# Mutating a nanobody against Thermosphaera aggregans thioredoxin

Target, thioredoxin from Thermosphaera aggregans: MYELNSREEFERALTANELVIIEYYYPGSKESSILSETIKELEKHIDPNIFVCKVNALREDITGEKLSPTPLIRVYYKGAMIFEQKGVFENLDLNVQVLRRGIRSTLASKGVKIRV

Starting nanobody binder (both chains are numbered sequentially): QVQLQESGGGLVQAGGSLRLSCAASGRTSSIKAVGWFRQAPGKEREFVAAIFWLFDPTKYVDSVKGRFTISRDNSKNTVYLEMNSLKPEDTAVYYCGASGRNRGVSDEPEDYAYWGQGTQVTVSS

Here is the predicted structure of the unmutated complex.
């Protein structure tokens, strides 16, 4: 999974890609490790053109915001956040199903036909 | 629906240089990454270098760092591997692979859907 290492990369990820999935992780967090594994499994089922990446949530200089100490996933469509989920369940398969369902619902409500 | 053709292989003495090319044709707009792999006789195919289209990040196997450089020319749909300070252990068939996955650089052959036929590099001592 590509890690965004600068503000410039963060902004270009959003402008250069139609759909972006960003994991906001905390180093050493068990919940972040579960989220990373969830996203690894999710990647197998989604459109290959979707940009999937991660950012250290402690890097306010990159994200442009101060975040609560819980891992989260955000989905951006044409540069705008359309979906956010905070935290994870312990069950990997449940996490994947919940994410796919939530992202699909949001995409459908916007008439976006991208495979998730 | 992507075709890859390697060129630039040959016989070279140790310490010499070669430049490999990987020319892409077909639906080249679907390419997000290219990797170079090599296979020596009796060995498994091993990762050499990769470049990803977004931000142009690169990855190299440790044994070639500082000697090999991967680059691309979008106007020619071509990826290059410049090989300097060649050693006999660099002798192999070199393959380029292409991926449509927008996931960054990968050293895993399984992540590449399209492959060229390979070009032989032989480094004599």
């Amino acid at each position: 999974m590509y890690e965004l290492n600068s503000r410039e990369e963060f902004e270009r990820a959003l402008t250069a890609n139609e759909l972006v999935i960003i994991e906001y992780y905390y180093p050493g967090s068990k919940e972040s490790s579960i989220l990373s594994e969830t996203i690894k499994e999710l990647e197998k089922h989604i459109d290959p053109n979707i940009f999937v990446c991660k950012v250290n949530a402690l890097r306010e200089d990159i994200t442009g915001e101060k975040l609560s100490p819980t891992p989260l996933i955000r989905v951006y469509y044409k540069g705008a956040m359309i979906f956010e989920q905070k935290g994870v369940f312990e069950n990997l398969d449940l996490n994947v199903q919940v994410l796919r369902r939530g992202i699909r619902s949001t995409l459908a409500s916007k008439g976006v036909k991208i495979r998730v | 629906q992507v075709q890859l053709q390697e060129s630039g292989g040959g016989l070279v003495q140790a310490g010499g240089s070669l430049r490999l090319s990987c020319a892409a044709s077909g639906r080249t707009s679907s390419i997000k990454a290219v990797g170079w792999f090599r296979q020596a006789p009796g060995k498994e195919r091993e990762f050499v270098a990769a470049i990803f289209w977004l931000f142009d990040p690169t990855k190299y196997v440790d044994s070639v760092k500082g000697r090999f450089t991967i680059s691309r020319d979008n106007s020619k749909n071509t990826v290059y591997l410049e090989m300097n300070s060649l050693k006999p252990e660099d002798t192999a068939v070199y393959y380029c692979g292409a991926s449509g996955r927008n996931r960054g650089v990968s050293d895993e052959p399984e992540d590449y859907a399209y492959w060229g036929q390979g070009t032989q590099v032989t480094v004599s001592s």

All structures and binding outcomes here are computed predictions, with no measured affinities behind them.

## Step 1: L54->Y, F55->Y, N102->L

Predicted affinity is much lower with L54->Y, F55->Y and N102->L, and the variant cannot be placed reliably on the target. In the starting binder, CDR2 residues L54 and F55 both rest against target F51, while N102 in CDR3 hydrogen-bonds to target N17 and the backbone of P48 and N49. Leucine has no side-chain amide for hydrogen bonding, and the tyrosines bring hydroxyls to a greasy patch. Any of these could be responsible.

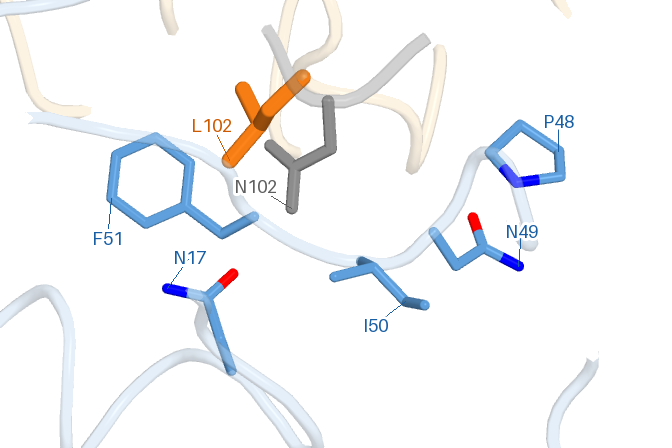
N102->L near target N17, P48, N49 and F51, with the old side chain gray, the new one orange and target residues blue. Each close-up shows one of several predicted models, with close polar atoms joined by dashes; the text counts only contacts that most of the models share.

## Step 2: P57->A

P57->A in CDR2 has a positive predicted effect and becomes the running best. Alanine keeps proline's contact with target Y2, and the binder's nearby phenylalanines gain partners: F52 now meets target Y2, and F55 reaches target L4. Removing the proline ring may let the loop settle more closely onto this surface.

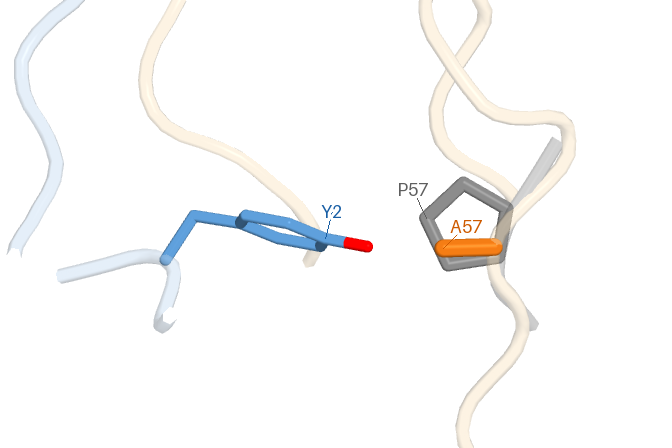
P57->A beside target Y2.

## Step 3: L54->R

The L54->R variant is expected to be a far weaker binder than the running best. Leucine lies against target R12 and F51; arginine gives up that packing and hydrogen-bonds to target N17 and the backbone of A16. Binder R101 gains a hydrogen bond to the target's E43 backbone, but binder F55 loses target L4. The new bonds apparently do not repay the lost nonpolar contact, and a positive charge near target R12 may add to the cost.

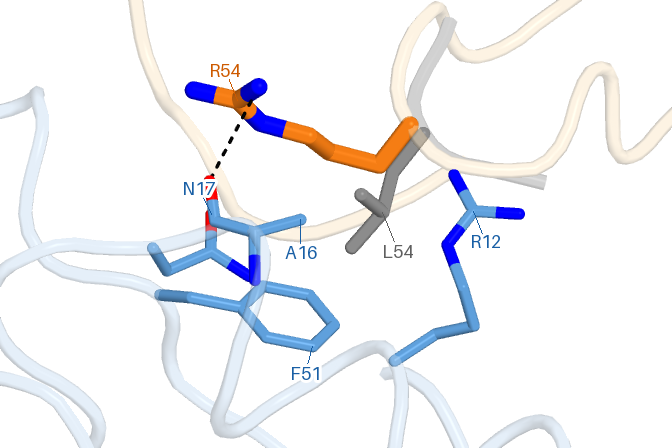
L54->R with target R12, A16, N17 and F51.

## Step 4: F55->S, R101->K, R103->T

Together, F55->S, R101->K and R103->T have a strongly negative predicted effect, leaving no dependable model of the complex. In the running best, F55 spans target Y2, L4, E9, R12 and F51. Binder R103, in CDR3, hydrogen-bonds to the backbone of target E43, D47, P48 and I50. Serine and threonine are probably too short for these roles. Binder R101 only grazes target P48, so its conservative replacement seems a less likely cause.

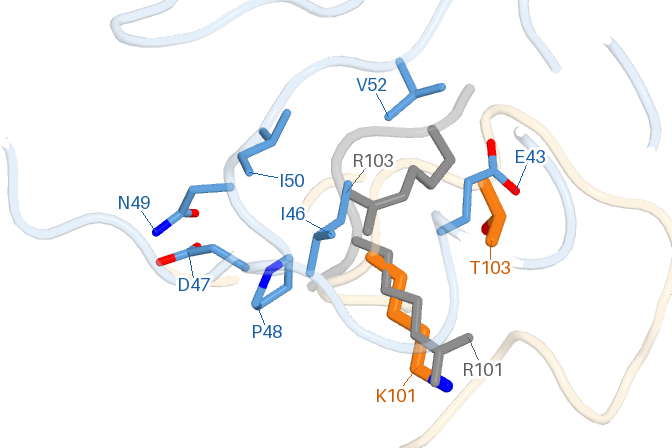
R103->T and R101->K, laid onto the earlier design's pose, near target E43, D47, P48 and I50.

## Step 5: G100->L, V105->I, D107->E

Predicted affinity is higher with the CDR3 mutations G100->L, V105->I and D107->E, and all three enter the running best. Glycine 100 skims target P48 and N49, leucine skims just P48, and binder positions 105 and 107 make no lasting target contact before or after. The contacts do not explain the gain. A steadier CDR3 is one possibility, though no single mutation can take the credit.

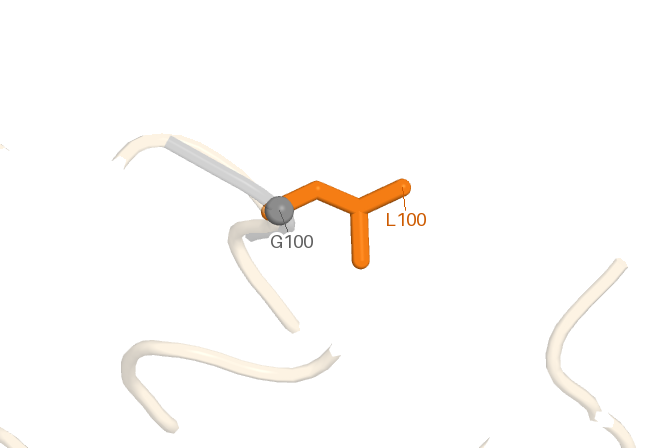
G100->L, with no target residue close enough to be drawn.

## Step 6: A57->G, N102->E, G104->H

Combining A57->G, N102->E and G104->H lowers predicted affinity sharply, and the binding geometry becomes uncertain. Glycine removes the methyl group with which binder A57 meets target Y2. Glutamate replaces binder N102, which by now also pairs backbone to backbone with target V52, and its side chain cannot donate hydrogen bonds as an amide does. Histidine adds bulk at G104 in CDR3, which only brushes target Y2.

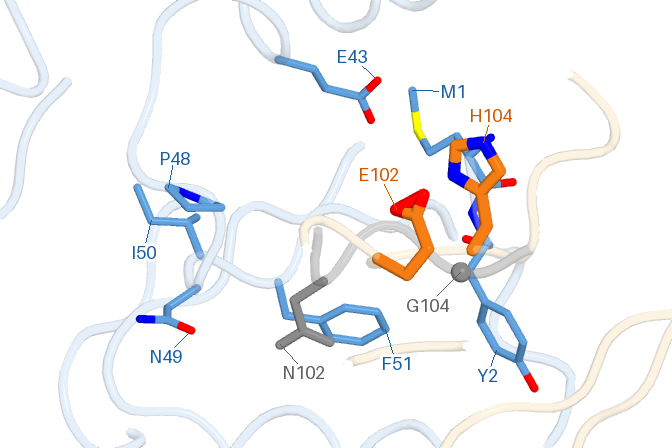
N102->E and G104->H, laid onto the earlier design's pose, near target Y2, P48, N49 and F51.

## Step 7: F55->W, N102->L, G104->W

A much weaker binder is expected from F55->W, N102->L and G104->W, and no trustworthy placement emerges. Leucine again removes the amide from binder N102, which hydrogen-bonds to target N17. The tryptophans enlarge binder positions 55 and 104, both next to target Y2. Crowding and lost polar contacts are each plausible, but this variant cannot separate them.

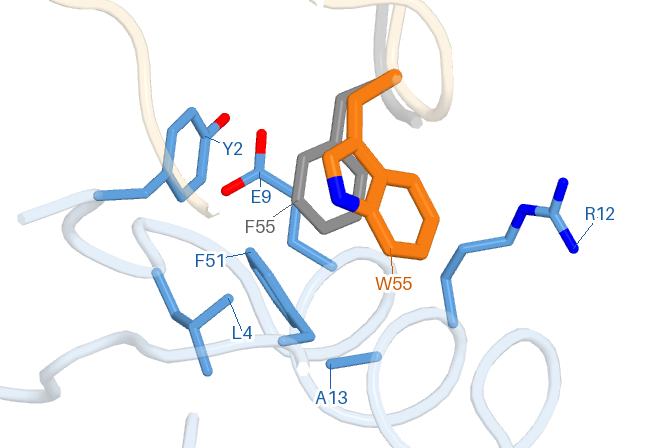
F55->W, laid onto the earlier design's pose, among target Y2, L4, E9, R12 and F51.

## Step 8: L54->R, L100->F, R103->Q

The predicted effect of L54->R, L100->F and R103->Q is large and negative, with the binder's position left unresolved. L54->R is already costly alone in step 3. In the running best, R103 hydrogen-bonds to the backbone of target E43, I46, D47, P48 and I50, and shorter, neutral glutamine is unlikely to match that reach. Binder L100 has only a glancing contact with target P48, and the effect of phenylalanine there is unknown.

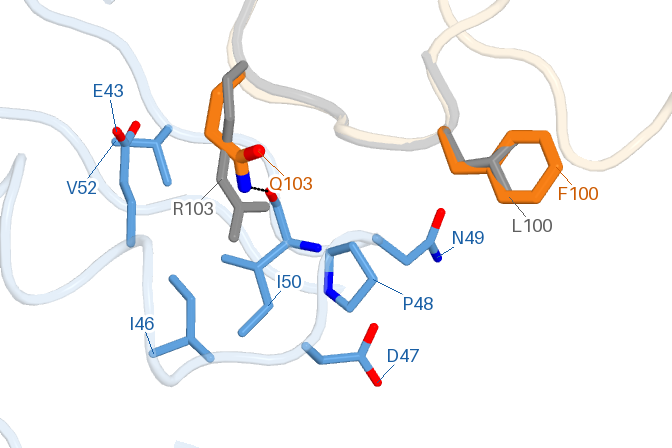
R103->Q and L100->F near target E43, I46, D47, P48 and I50.

## Step 9: A57->L, L100->P, R101->D

With A57->L, L100->P and R101->D, predicted affinity is far lower. Binder L57 still contacts target Y2, P100 makes a backbone hydrogen bond to target N49, and D101 sits more firmly against target P48 than arginine does. The losses fall on unmutated binder residues: F52 leaves target Y2, N102 loses its backbone pairing with target V52, and R103 loses its bond to target I46. This suggests that the mutations shift both loops away from their better contacts.

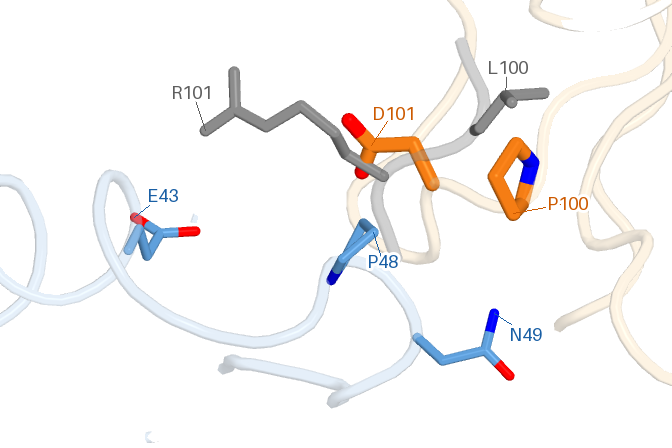
R101->D and L100->P beside target E43, P48 and N49.

## Step 10: L54->W

L54->W is expected to give a weaker binder. Tryptophan keeps leucine's contacts with target R12 and F51 and extends to Y2, E9, A13 and A16, yet binder F55 loses target L4. The large ring may compete for its neighbor's space. The penalty is milder than with arginine, consistent with a position that prefers nonpolar side chains of modest size.

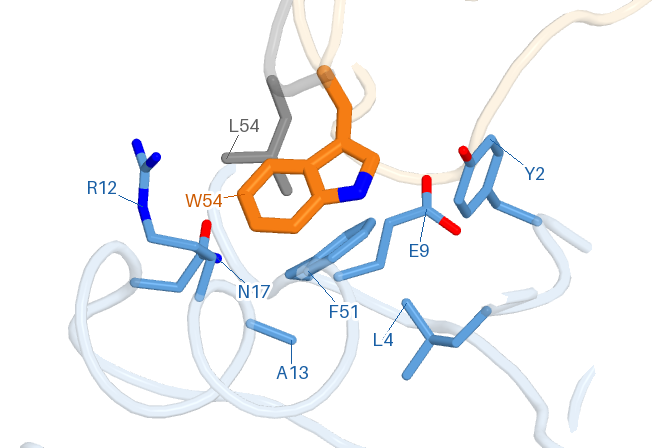
L54->W among target Y2, E9, R12, A13 and F51.

## Step 11: F52->W, R101->F, R103->L

Predicted affinity drops steeply with F52->W, R101->F and R103->L, and the modelled complex is unreliable. Leucine cannot supply the side-chain hydrogen bonds that binder R103 makes to the target loop around P48. Tryptophan may also crowd the site where F52, in CDR2, meets target Y2 and F51. Phenylalanine replaces binder R101, which has just slight contact with target E43 and P48.

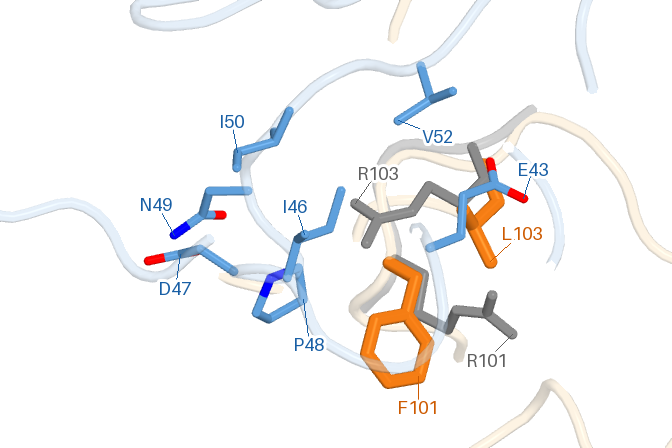
R103->L and R101->F near target E43, I46, P48, I50 and V52.

## Step 12: E108->D

Predicted affinity is essentially unchanged by E108->D, so the running best keeps glutamate. Neither side chain at this CDR3 position stays in contact with the target. Shortening it while preserving the charge appears to matter little.

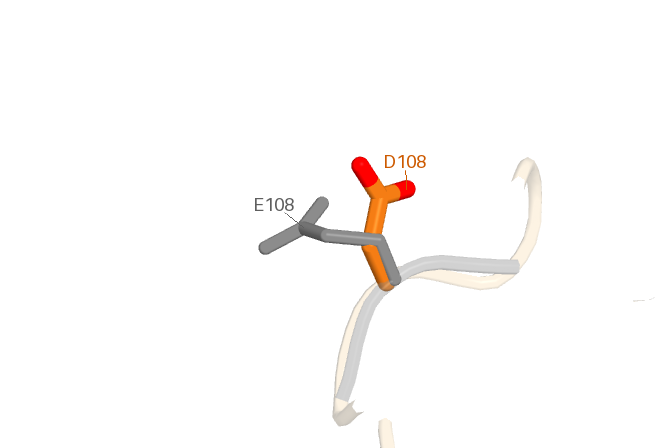
E108->D, with no target residue near enough to show.

## Step 13: F55->L

On its own, F55->L has a strongly negative predicted effect. Leucine retains contact with target Y2, E9 and R12 but misses L4 and F51, while binder L54 picks up target N17. Being hydrophobic is apparently not enough at this position. The flat, longer phenyl group seems necessary to span the whole patch.

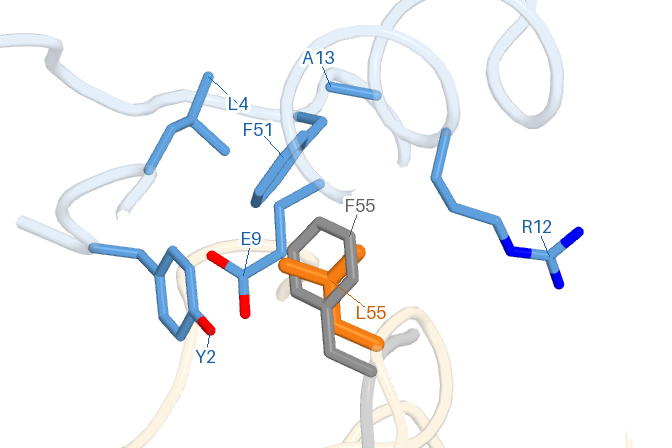
F55->L with target Y2, L4, E9, R12 and F51.

## Step 14: F52->Y, L100->F, N102->R

The variant carrying F52->Y, L100->F and N102->R is expected to be a much weaker binder, and its docking is uncertain. Arginine is probably too long for the place where binder N102 links target N17 and N49. Tyrosine adds a hydroxyl to binder F52, next to target Y2 and F51, and phenylalanine enlarges a position that hardly reaches target P48. Their individual shares are unknown.

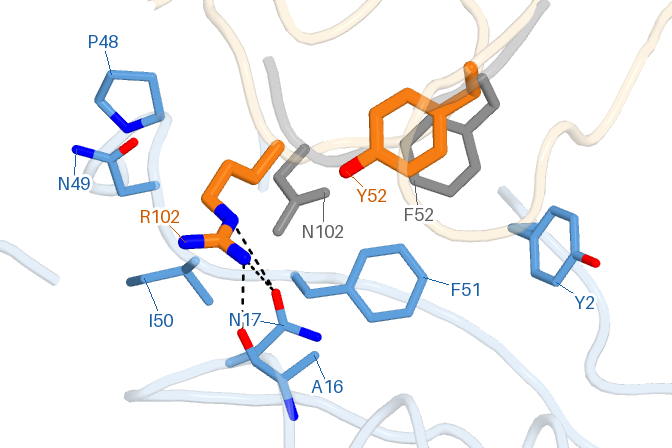
N102->R and F52->Y near target Y2, N17, N49 and F51.

## Step 15: F55->W

Predicted affinity is much lower when F55->W is made alone. Tryptophan keeps contact with target Y2, E9, R12 and F51 and adds a hydrogen bond to Y2, but it loses L4. Both leucine and tryptophan at binder position 55 thus give up target L4, suggesting that the site selects for phenylalanine's particular shape.

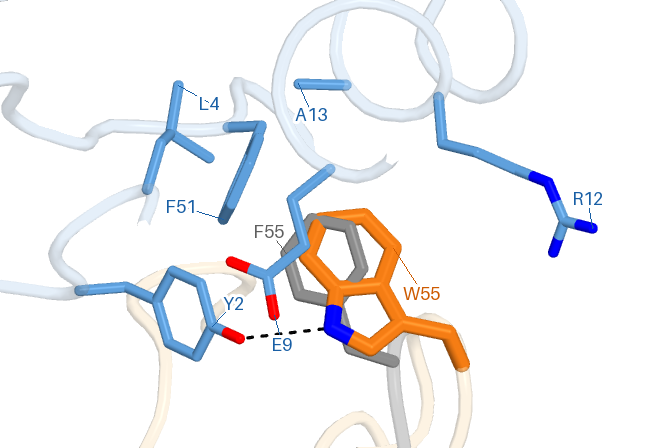
F55->W against target Y2, L4, E9, R12 and F51.

## Step 16: S30->T, W53->F, S99->D

S30->T, W53->F and S99->D yield what is expected to be a stronger binder, and the running best takes on all three. They lie in CDR1, CDR2 and CDR3, respectively, and none has a persistent target contact in either form. Contacts therefore offer no explanation. The mutations may act together or singly through the shape of the loops.

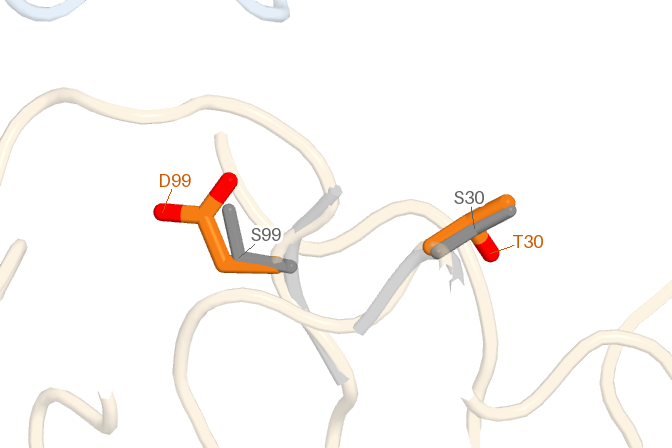
S30->T and S99->D, with no target residue close enough to appear.

## Step 17: F52->W, L54->F, R101->Y

Introducing F52->W, L54->F and R101->Y reduces predicted affinity greatly and leaves no credible bound arrangement. Binder F52 and L54 both lean on target F51, so enlarging them together may overfill that area, in keeping with the result for L54->W. Tyrosine also removes the charge of binder R101, at the fringe of the interface near target P48.

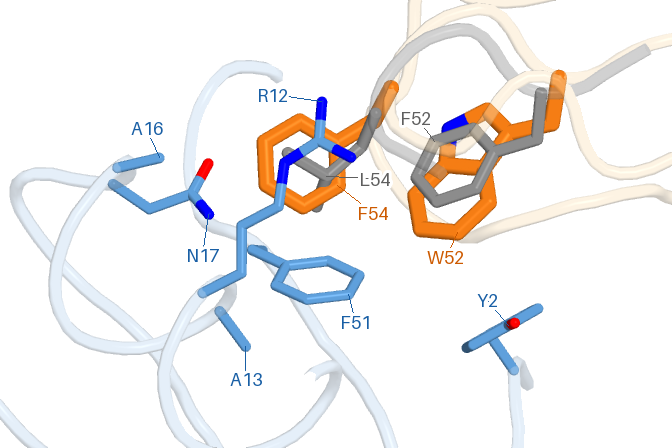
L54->F and F52->W near target Y2, R12, A16 and F51.

## Step 18: L100->K

The predicted effect of L100->K is about neutral, and leucine stays in the running best. Either side chain makes only faint contact with target P48. Since a charged residue serves about equally well, binder position 100 probably does not depend on hydrophobic packing against the target.

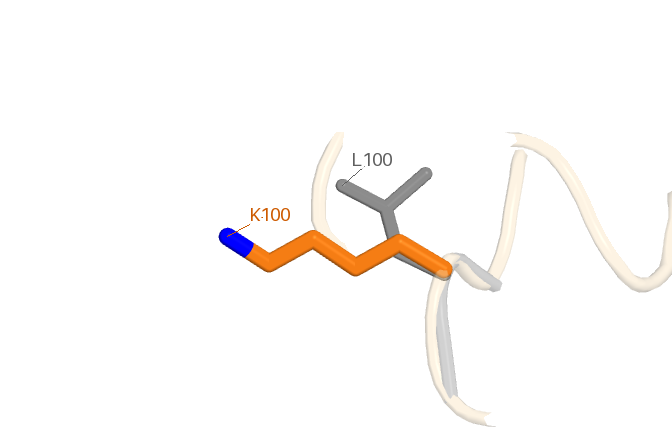
L100->K, with no target residue within drawing range.

## The overall best design

The best design comes from step 16 and carries S30->T, W53->F, P57->A, S99->D, G100->L, V105->I and D107->E. Its predicted affinity is far higher than that of the starting nanobody, and its interface is modelled with confidence.

Final sequence: QVQLQESGGGLVQAGGSLRLSCAASGRTSTIKAVGWFRQAPGKEREFVAAIFFLFDATKYVDSVKGRFTISRDNSKNTVYLEMNSLKPEDTAVYYCGADLRNRGISEEPEDYAYWGQGTQVTVSS

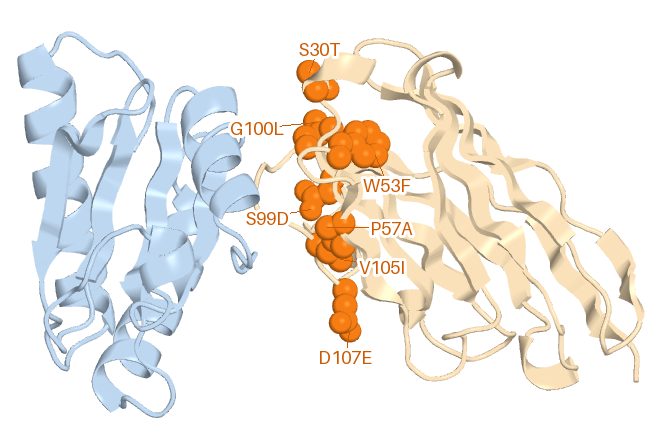
The whole final complex, with the target pale blue, the binder pale orange and side chains that differ from the start as orange spheres.

## What this target wants from a binder

The predictions favor a closely fitted, nonpolar CDR2 over the target's Y2, L4, E9, R12 and F51. Single mutations support phenylalanine at binder position 55, leucine at 54 and alanine rather than proline at 57. Binder F52 completes this patch against target Y2 and F51, though it is never varied alone.

In CDR3, the predictions favor a short amide at binder position 102, bonding to target N17 and N49 while its backbone pairs with P48 and V52. They also favor arginine at 103, a long hydrogen-bond donor that reaches the target backbone from E43 to I50. Every variant replacing either residue loses a reliable placement, although each also carries other mutations.

The changes to avoid are arginine or extra bulk at binder position 54, a smaller or larger side chain at 55, and mutations that gain a local contact while loosening their neighbors' contacts. The modelled gains instead come from keeping the central residues intact and adjusting the loop positions around them.